The target is a DUF3846 domain-containing protein from Dietzia, and the sequence used here may be one domain of it. Its binding site spans two helical stretches, a short piece of strand and the adjoining loops.

Target sequence: MTGHHAVLVDVDGTVTAETFDAIDLDTLTSALDVRYVDCVQVRPLNRDRAVTLDAWVDDEGLFNSPPNPVASQLIAVLSERPCQQLYGRVLLAACDHATGESIGLSAENQEGLVAMGGLLARLLARV

The binder is a 63-residue miniprotein, whose starting design is the first baseline, the best design so far.

Starting sequence: MKYLAEMHNKGRVFKFIIDEKVMRKIARFFSSLGEAEVEDDFESRYPIFIISPDNSVRIKELD

Backbone model:
């Protein structure tokens, strides 16, 4: 079974490598435990910029969930532009803009994001 | 072997002592991006990954 790699960053600072059968709406709503999802495009993942790192969040997170300081700081470091604070669980995955599909991360991207998120969690998760 | 990882975000700097395994995961991530600028610091011999004018990640070997 070919899996789609993702990274889940929970509000308590837990950073987890995940693998799904697909990055589809049912998967996103289930993983985030929400009814509606929104997408924040973080940065390109390759040289031609056709594949991006995306952060999936609760569409109503500002009203429903606490701030996620680990995910917010990780995105802030990696983004090419200013990012707003994120709320609730955050799922990191990729998007292939040539096809318009949400896809998994490479193993290297997943491992690096877990490593960096884990470091930030040791510093930030106590708030 | 130990390394210093620095995450720079708009003048804020987060510093972490990491082992080689974690260092390699971070370095592989930035190397995979293709367009990340890599600068070699004369004193550190390890790359600085420039993300934007205000954001970078730097890894240095500790003596």

All structures and binding effects described here are computed, and none is measured. Every swap is made in the binder.

## Step 1: F16Y, L33A, I51L

Binder F16 rests on target L119, L120 and L123, L33 on target L45, and I51 on target V77 and L78. With F16Y, L33A and I51L, predicted affinity worsens sharply. A33 and L51 keep their partners, while Y16 leaves L120 and hydrogen-bonds to the L119 backbone. A hydroxyl may suit this leucine patch poorly, though no swap is tested alone.

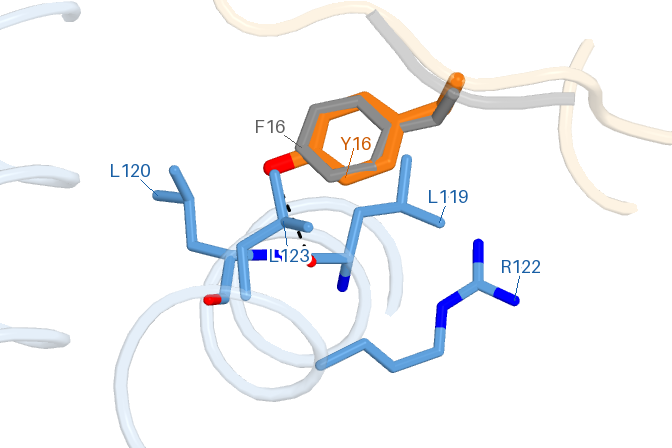
Binder swap F16Y beside target L119, L120, R122 and L123, with the old side chain gray, the new one orange and target residues blue. Here and below, any dashes link polar atoms that lie close in one sampled model; the text counts only contacts that most of the models share.

## Step 2: K10I, F14Q, V57W

Binder F14 lies against target Q73 and L123, while K10 grazes target P82 and V57 grazes target V77. The predicted affinity conferred by K10I, F14Q and V57W trails the baseline's. W57 reaches target M116 and L119, but I10 has no steady partner, Q14 keeps only L123, and binder N9 loses its hydrogen bonds. The new packing apparently cannot repay the losses around Q73.

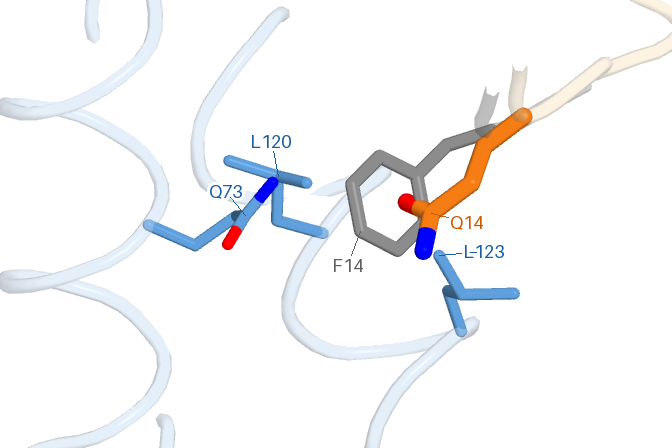
F14Q beside target Q73, L120 and L123.

## Step 3: M7A, N9Q, F29L

Binder M7 touches target M116 and L120, and N9 hydrogen-bonds to target Q73 and the A76 backbone. F29 sits among target L78, N109, G112, L113 and M116. Bearing M7A, N9Q and F29L, the binder is predicted to bind far less strongly. No reliable pose emerges, so any explanation is tentative, but shrinking two hydrophobic side chains could leave gaps.

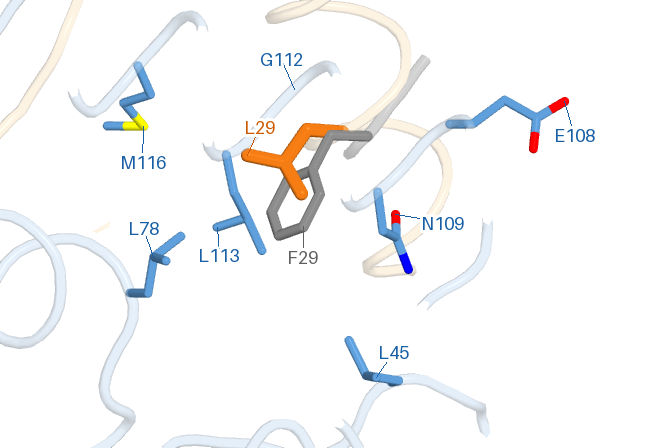
F29L among target L78, N109, G112, L113 and M116.

## Step 4: K10M, I26L, E35Y

Binder K10 skims target P82, I26 contacts target M116, and E35 forms a salt bridge with target R49. The K10M, I26L and E35Y changes hurt predicted binding. M10 finds no steady partner, L26 adds target A115, and Y35 trades the salt bridge for packing on target R43 and a hydrogen bond to E80. Binder M7 and F16 both lose target L120, which may outweigh those gains.

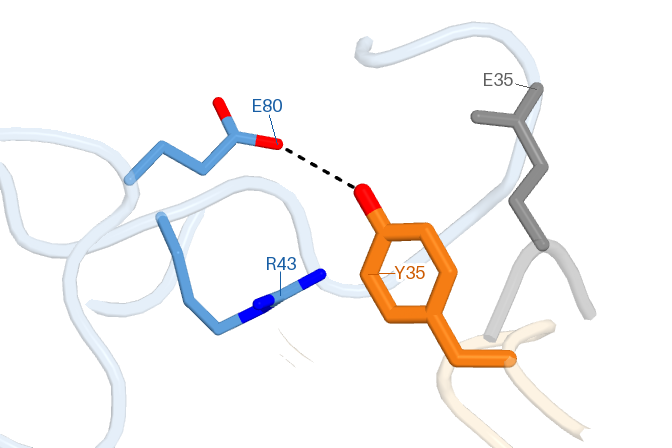
E35Y near target R43 and E80, with the old binder laid onto the new pose.

## Step 5: K25E, R28M, F29I

Binder K25 lies along target E111 and A115, R28 brushes target E108, and F29 fills its hollow by target G112. After K25E, R28M and F29I, computed affinity falls steeply, and the binder cannot be placed with confidence. E25 could repel E111, and isoleucine probably cannot reproduce the broad, flat face of phenylalanine.

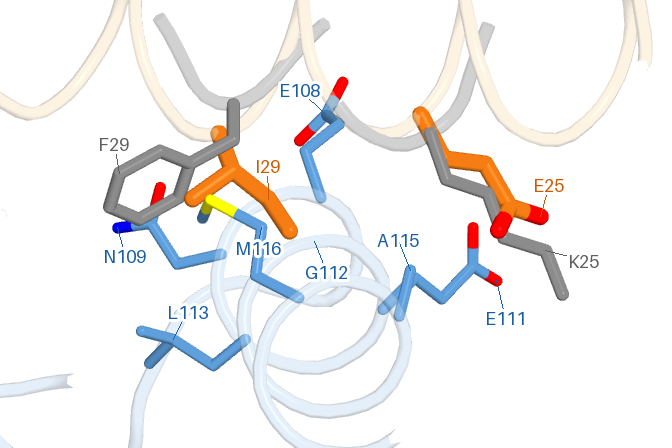
F29I and K25E near target E111, G112, L113 and M116, with the variant laid onto the earlier design's pose.

## Step 6: M23R, P47T

Neither binder M23, in the helix, nor binder P47, in a strand, has a steady target contact. With M23R and P47T, predicted affinity exceeds the baseline's, and both swaps are carried forward. Neither new residue engages the target. Binder M7 gains target L119 and E35 loses its salt bridge, which does not explain the result. Threonine may steady the strand, since it supplies the backbone NH that proline lacks.

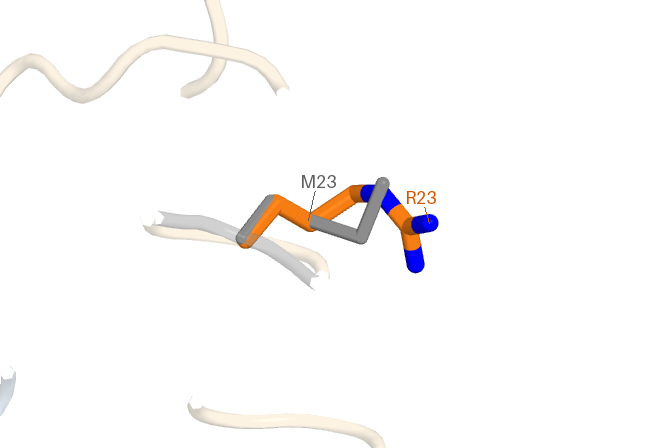
M23R, with no target residue near enough to draw.

## Step 7: F16L, F30Q

Binder F16 covers target L119, L120 and L123, and F30 meets target L78 and M116. Carrying F16L and F30Q, the binder is expected to bind much less strongly. L16 touches only target R122 and L123, and Q30 makes no steady contact. Losing both rings probably leaves too much of the hydrophobic surface uncovered.

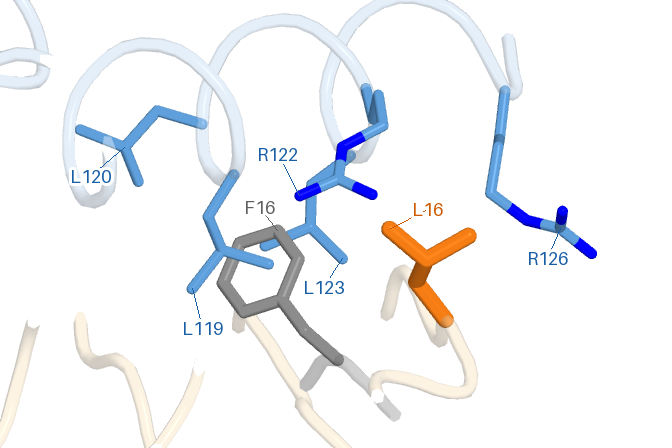
F16L beside target L119, L120, R122 and L123.

## Step 8: M7V, I26W

Binder M7 now reaches target V77, M116, L119 and L120, and I26 also leans on M116. The M7V and I26W changes badly hurt predicted binding, leaving no dependable pose. Valine may be too short, tryptophan too bulky, or both.

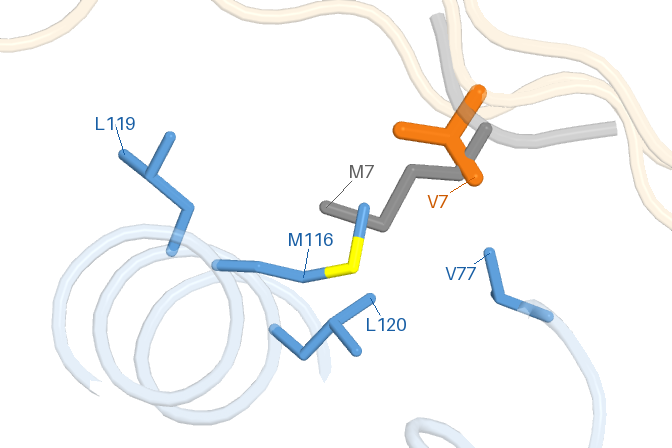
M7V facing target V77, M116, L119 and L120.

## Step 9: K10R, F30S

Binder K10 only just reaches target P82, while F30 lies on target L78 and M116. With K10R and F30S, predicted affinity is roughly maintained, and the baseline stays. R10 hydrogen-bonds to the backbone of target S79 and R81 and rests against R81 and P82. S30 has no steady partner. Either the arginine offsets the missing ring or that ring contributes little.

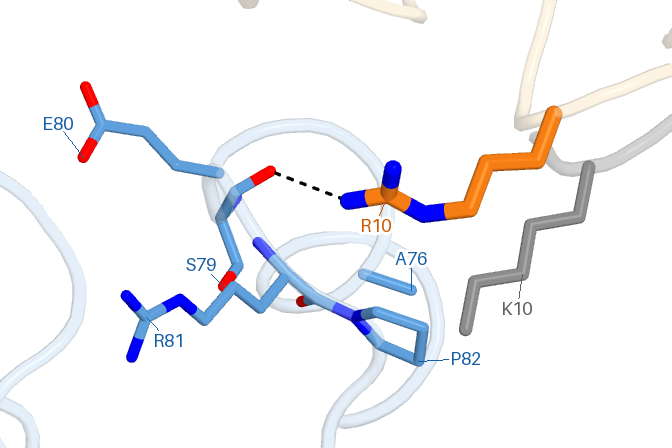
K10R beside target S79, R81 and P82.

## Step 10: M7L, K25H

Binder M7 spans target V77, M116, L119 and L120, and K25 meets target E111 and A115. The computed affinity conferred by M7L and K25H about equals the baseline's, and neither is kept. L7 retains only L120 and H25 only E111. Binder F14 gains L120 and V22 gains L119, so neighbors may be compensating.

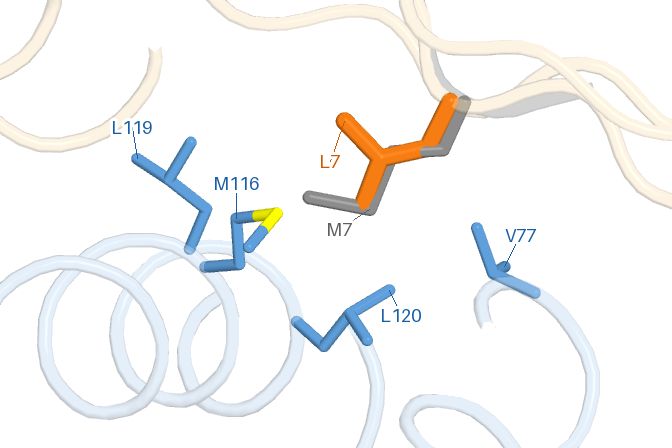
M7L facing target V77, M116, L119 and L120.

## Step 11: A5L, K10N, G34P

Binder A5 has no steady partner, K10 grazes target P82, and the G34 backbone hydrogen-bonds to target R47. Bearing A5L, K10N and G34P, the binder is predicted to bind less strongly. L5 reaches target L119, and N10 makes no lasting contact. P34 lies against target L45, N46 and R47 without the hydrogen bond. That loss may matter, but the contacts single out no cause.

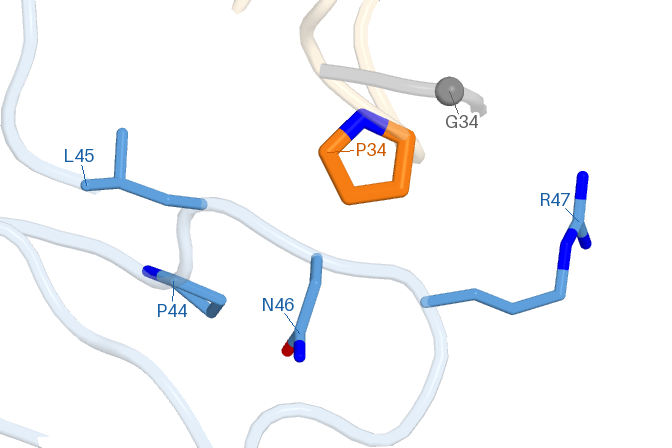
G34P beside target P44, L45, N46 and R47.

## Step 12: R23A, K25M, G34P

Binder R23 has no steady target contact, K25 lies on target E111 and A115, and G34 bonds to target R47. The R23A, K25M and G34P changes hurt modelled binding. A23 stays unengaged and M25 keeps both partners. P34 meets target P44, L45 and N46, with a backbone hydrogen bond to R43. Removing two positive charges may weaken attraction to the acidic residues of the target helix.

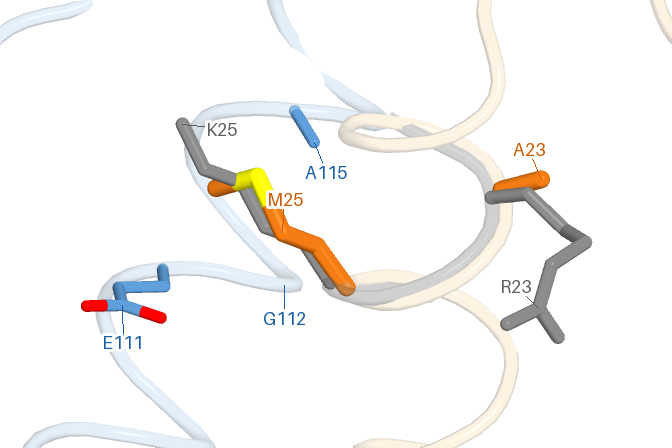
K25M and R23A, with target E111, G112 and A115.

## Step 13: N9E, F14E, I26N

Binder N9 hydrogen-bonds to target Q73 and touches A76, F14 covers target Q73 and L123, and I26 contacts target M116. With N9E, F14E and I26N, predicted affinity worsens greatly, and no trustworthy pose remains. Burying charged and polar groups against a largely hydrophobic surface is probably costly.

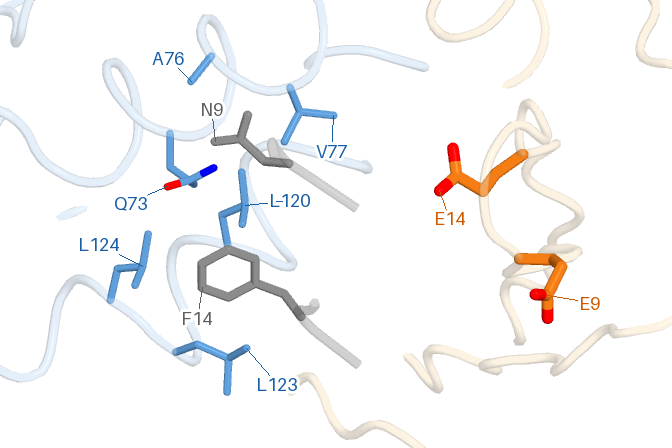
F14E and N9E near target Q73, A76, L120 and L123, with the variant laid onto the earlier design's pose.

## Step 14: M7L, N9W, F16R

Binder M7 and F16 share target L119 and L120, while N9 bonds to target Q73. The predicted affinity conferred by M7L, N9W and F16R falls far below the baseline's. L7 keeps only target V77. W9 lies on target Q73, A76 and V77 without the hydrogen bond, and R16 brings a positive charge close to target R122. Since M7L was tolerated in step 10, the other two swaps are likelier causes.

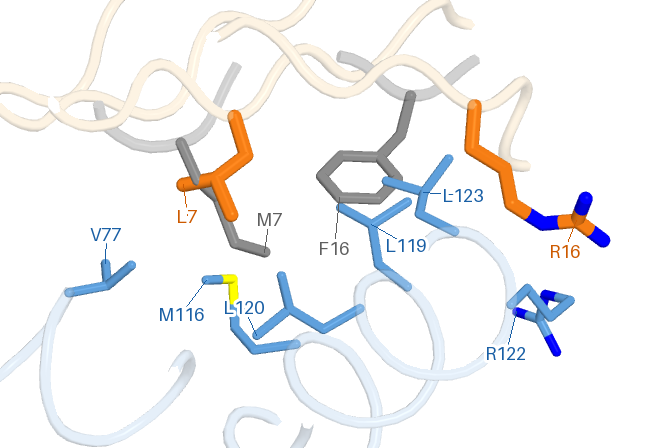
F16R and M7L near target V77, L119, L120, R122 and L123.

## Step 15: M7I, F30L, G34P

Binder M7 touches target V77, M116, L119 and L120, F30 touches target L78 and M116, and G34 bonds to target R47. Bearing M7I, F30L and G34P, the binder is predicted to bind more strongly, and this variant becomes the baseline. I7 holds V77 and L120, and L30 holds M116. P34 lies along target P44, L45 and N46, with a backbone hydrogen bond to R43. Proline may stiffen the loop usefully, but it also appeared in two variants predicted to be weaker, so the credit belongs to the combination.

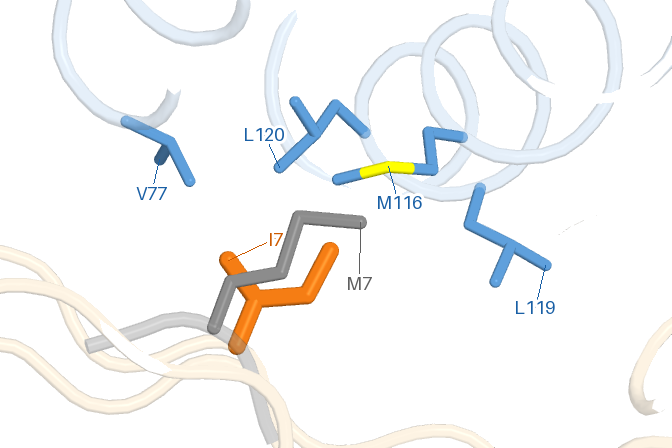
M7I facing target V77, M116, L119 and L120.

## Step 16: D19S, E35D, Y46I

In the new baseline, binder E35 pairs with target R49 and sits near the like-charged target E80. Binder D19 and Y46 have no steady partners. The D19S, E35D and Y46I changes are about neutral for predicted binding and are not kept. D35 preserves both charge interactions, and S19 and I46 remain unengaged, so the shorter acid seems sufficient.

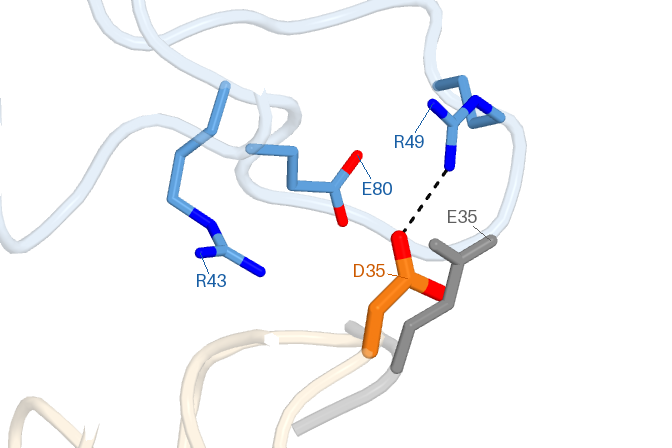
E35D near target R43, R49 and E80.

## Step 17: N9S, V22T

Binder N9 bonds to target Q73 and touches V77, while V22 skims target A115 and L119. With N9S and V22T, computed affinity is essentially maintained, and the baseline stands. S9 keeps the hydrogen bond, and T22 just brushes A115. Set against the glutamine, glutamate and tryptophan variants, this suggests that position 9 suits a small polar residue.

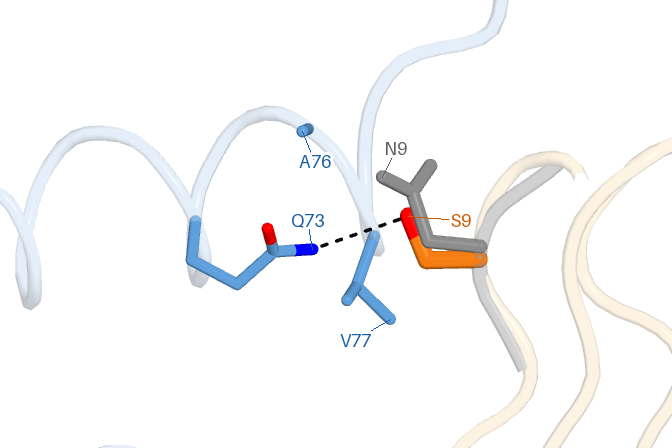
N9S beside target Q73, A76 and V77.

## Step 18: R12K, E37I, E61K

Binder R12 hydrogen-bonds to target Q73, while E37 and E61 make no steady target contact. Predicted affinity with R12K, E37I and E61K roughly equals the baseline's, so none is carried forward. K12 keeps the bond, and I37 and K61 stay unengaged. Either long, basic side chain apparently serves as the donor.

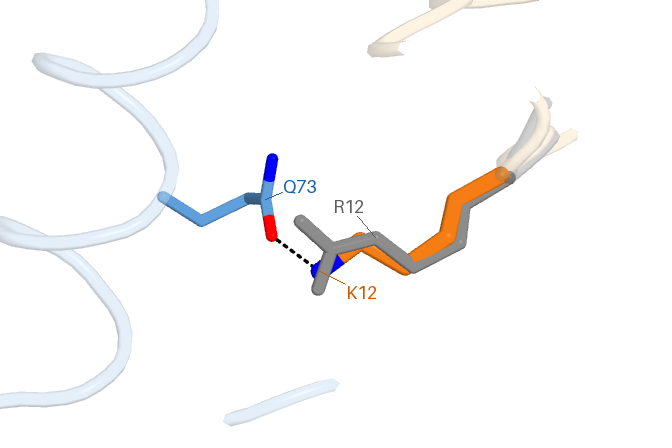
R12K beside target Q73.

## The resulting design

The best design comes from step 15 and carries M7I, M23R, F30L, G34P and P47T. It is predicted to bind far more strongly than the start, with a confidently modelled interface.

Final sequence: MKYLAEIHNKGRVFKFIIDEKVRRKIARFLSSLPEAEVEDDFESRYTIFIISPDNSVRIKELD

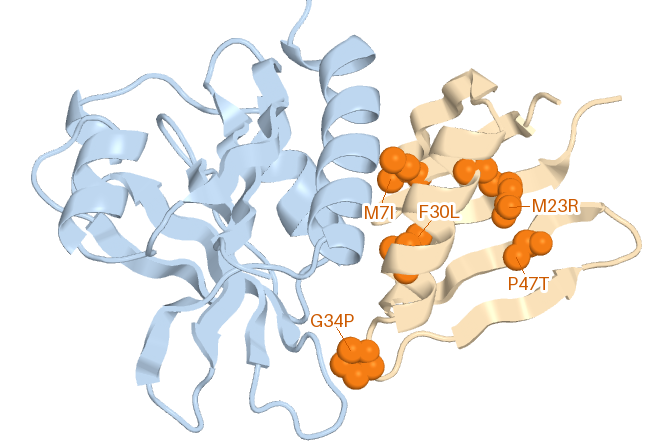
The final complex, with the target pale blue, the binder pale orange and side chains that differ from the start as orange spheres.

## What this target wants

The predictions favor hydrophobic cover over target V77, L78, M116, L119, L120 and L123. Binder F14 and F16 lie on the target's helical leucines, and F29 nestles against target G112 and its neighbors. Every variant replacing one of these rings ranks lower, although each carries other swaps too. Medium-sized nonpolar side chains suit binder positions 7 and 26, and position 30 does not need a ring.

Around that core, the predictions favor a small polar residue at binder position 9 and a basic one at 12, both bonding to target Q73. The best design also has N55 bonding to the backbone of target A76 and V77, S32 bonding to target N109, P34 against the target's R43 to N46 segment, and an acid at 35 facing target R49. Its T47 and R23 suggest that residues outside the interface matter as well.

The predictions argue against charged or polar replacements for the three phenylalanines, very small residues at binder position 7, and bulky ones at 9 or 26. They also caution against a positive charge beside target R122 or a negative one beside target E111.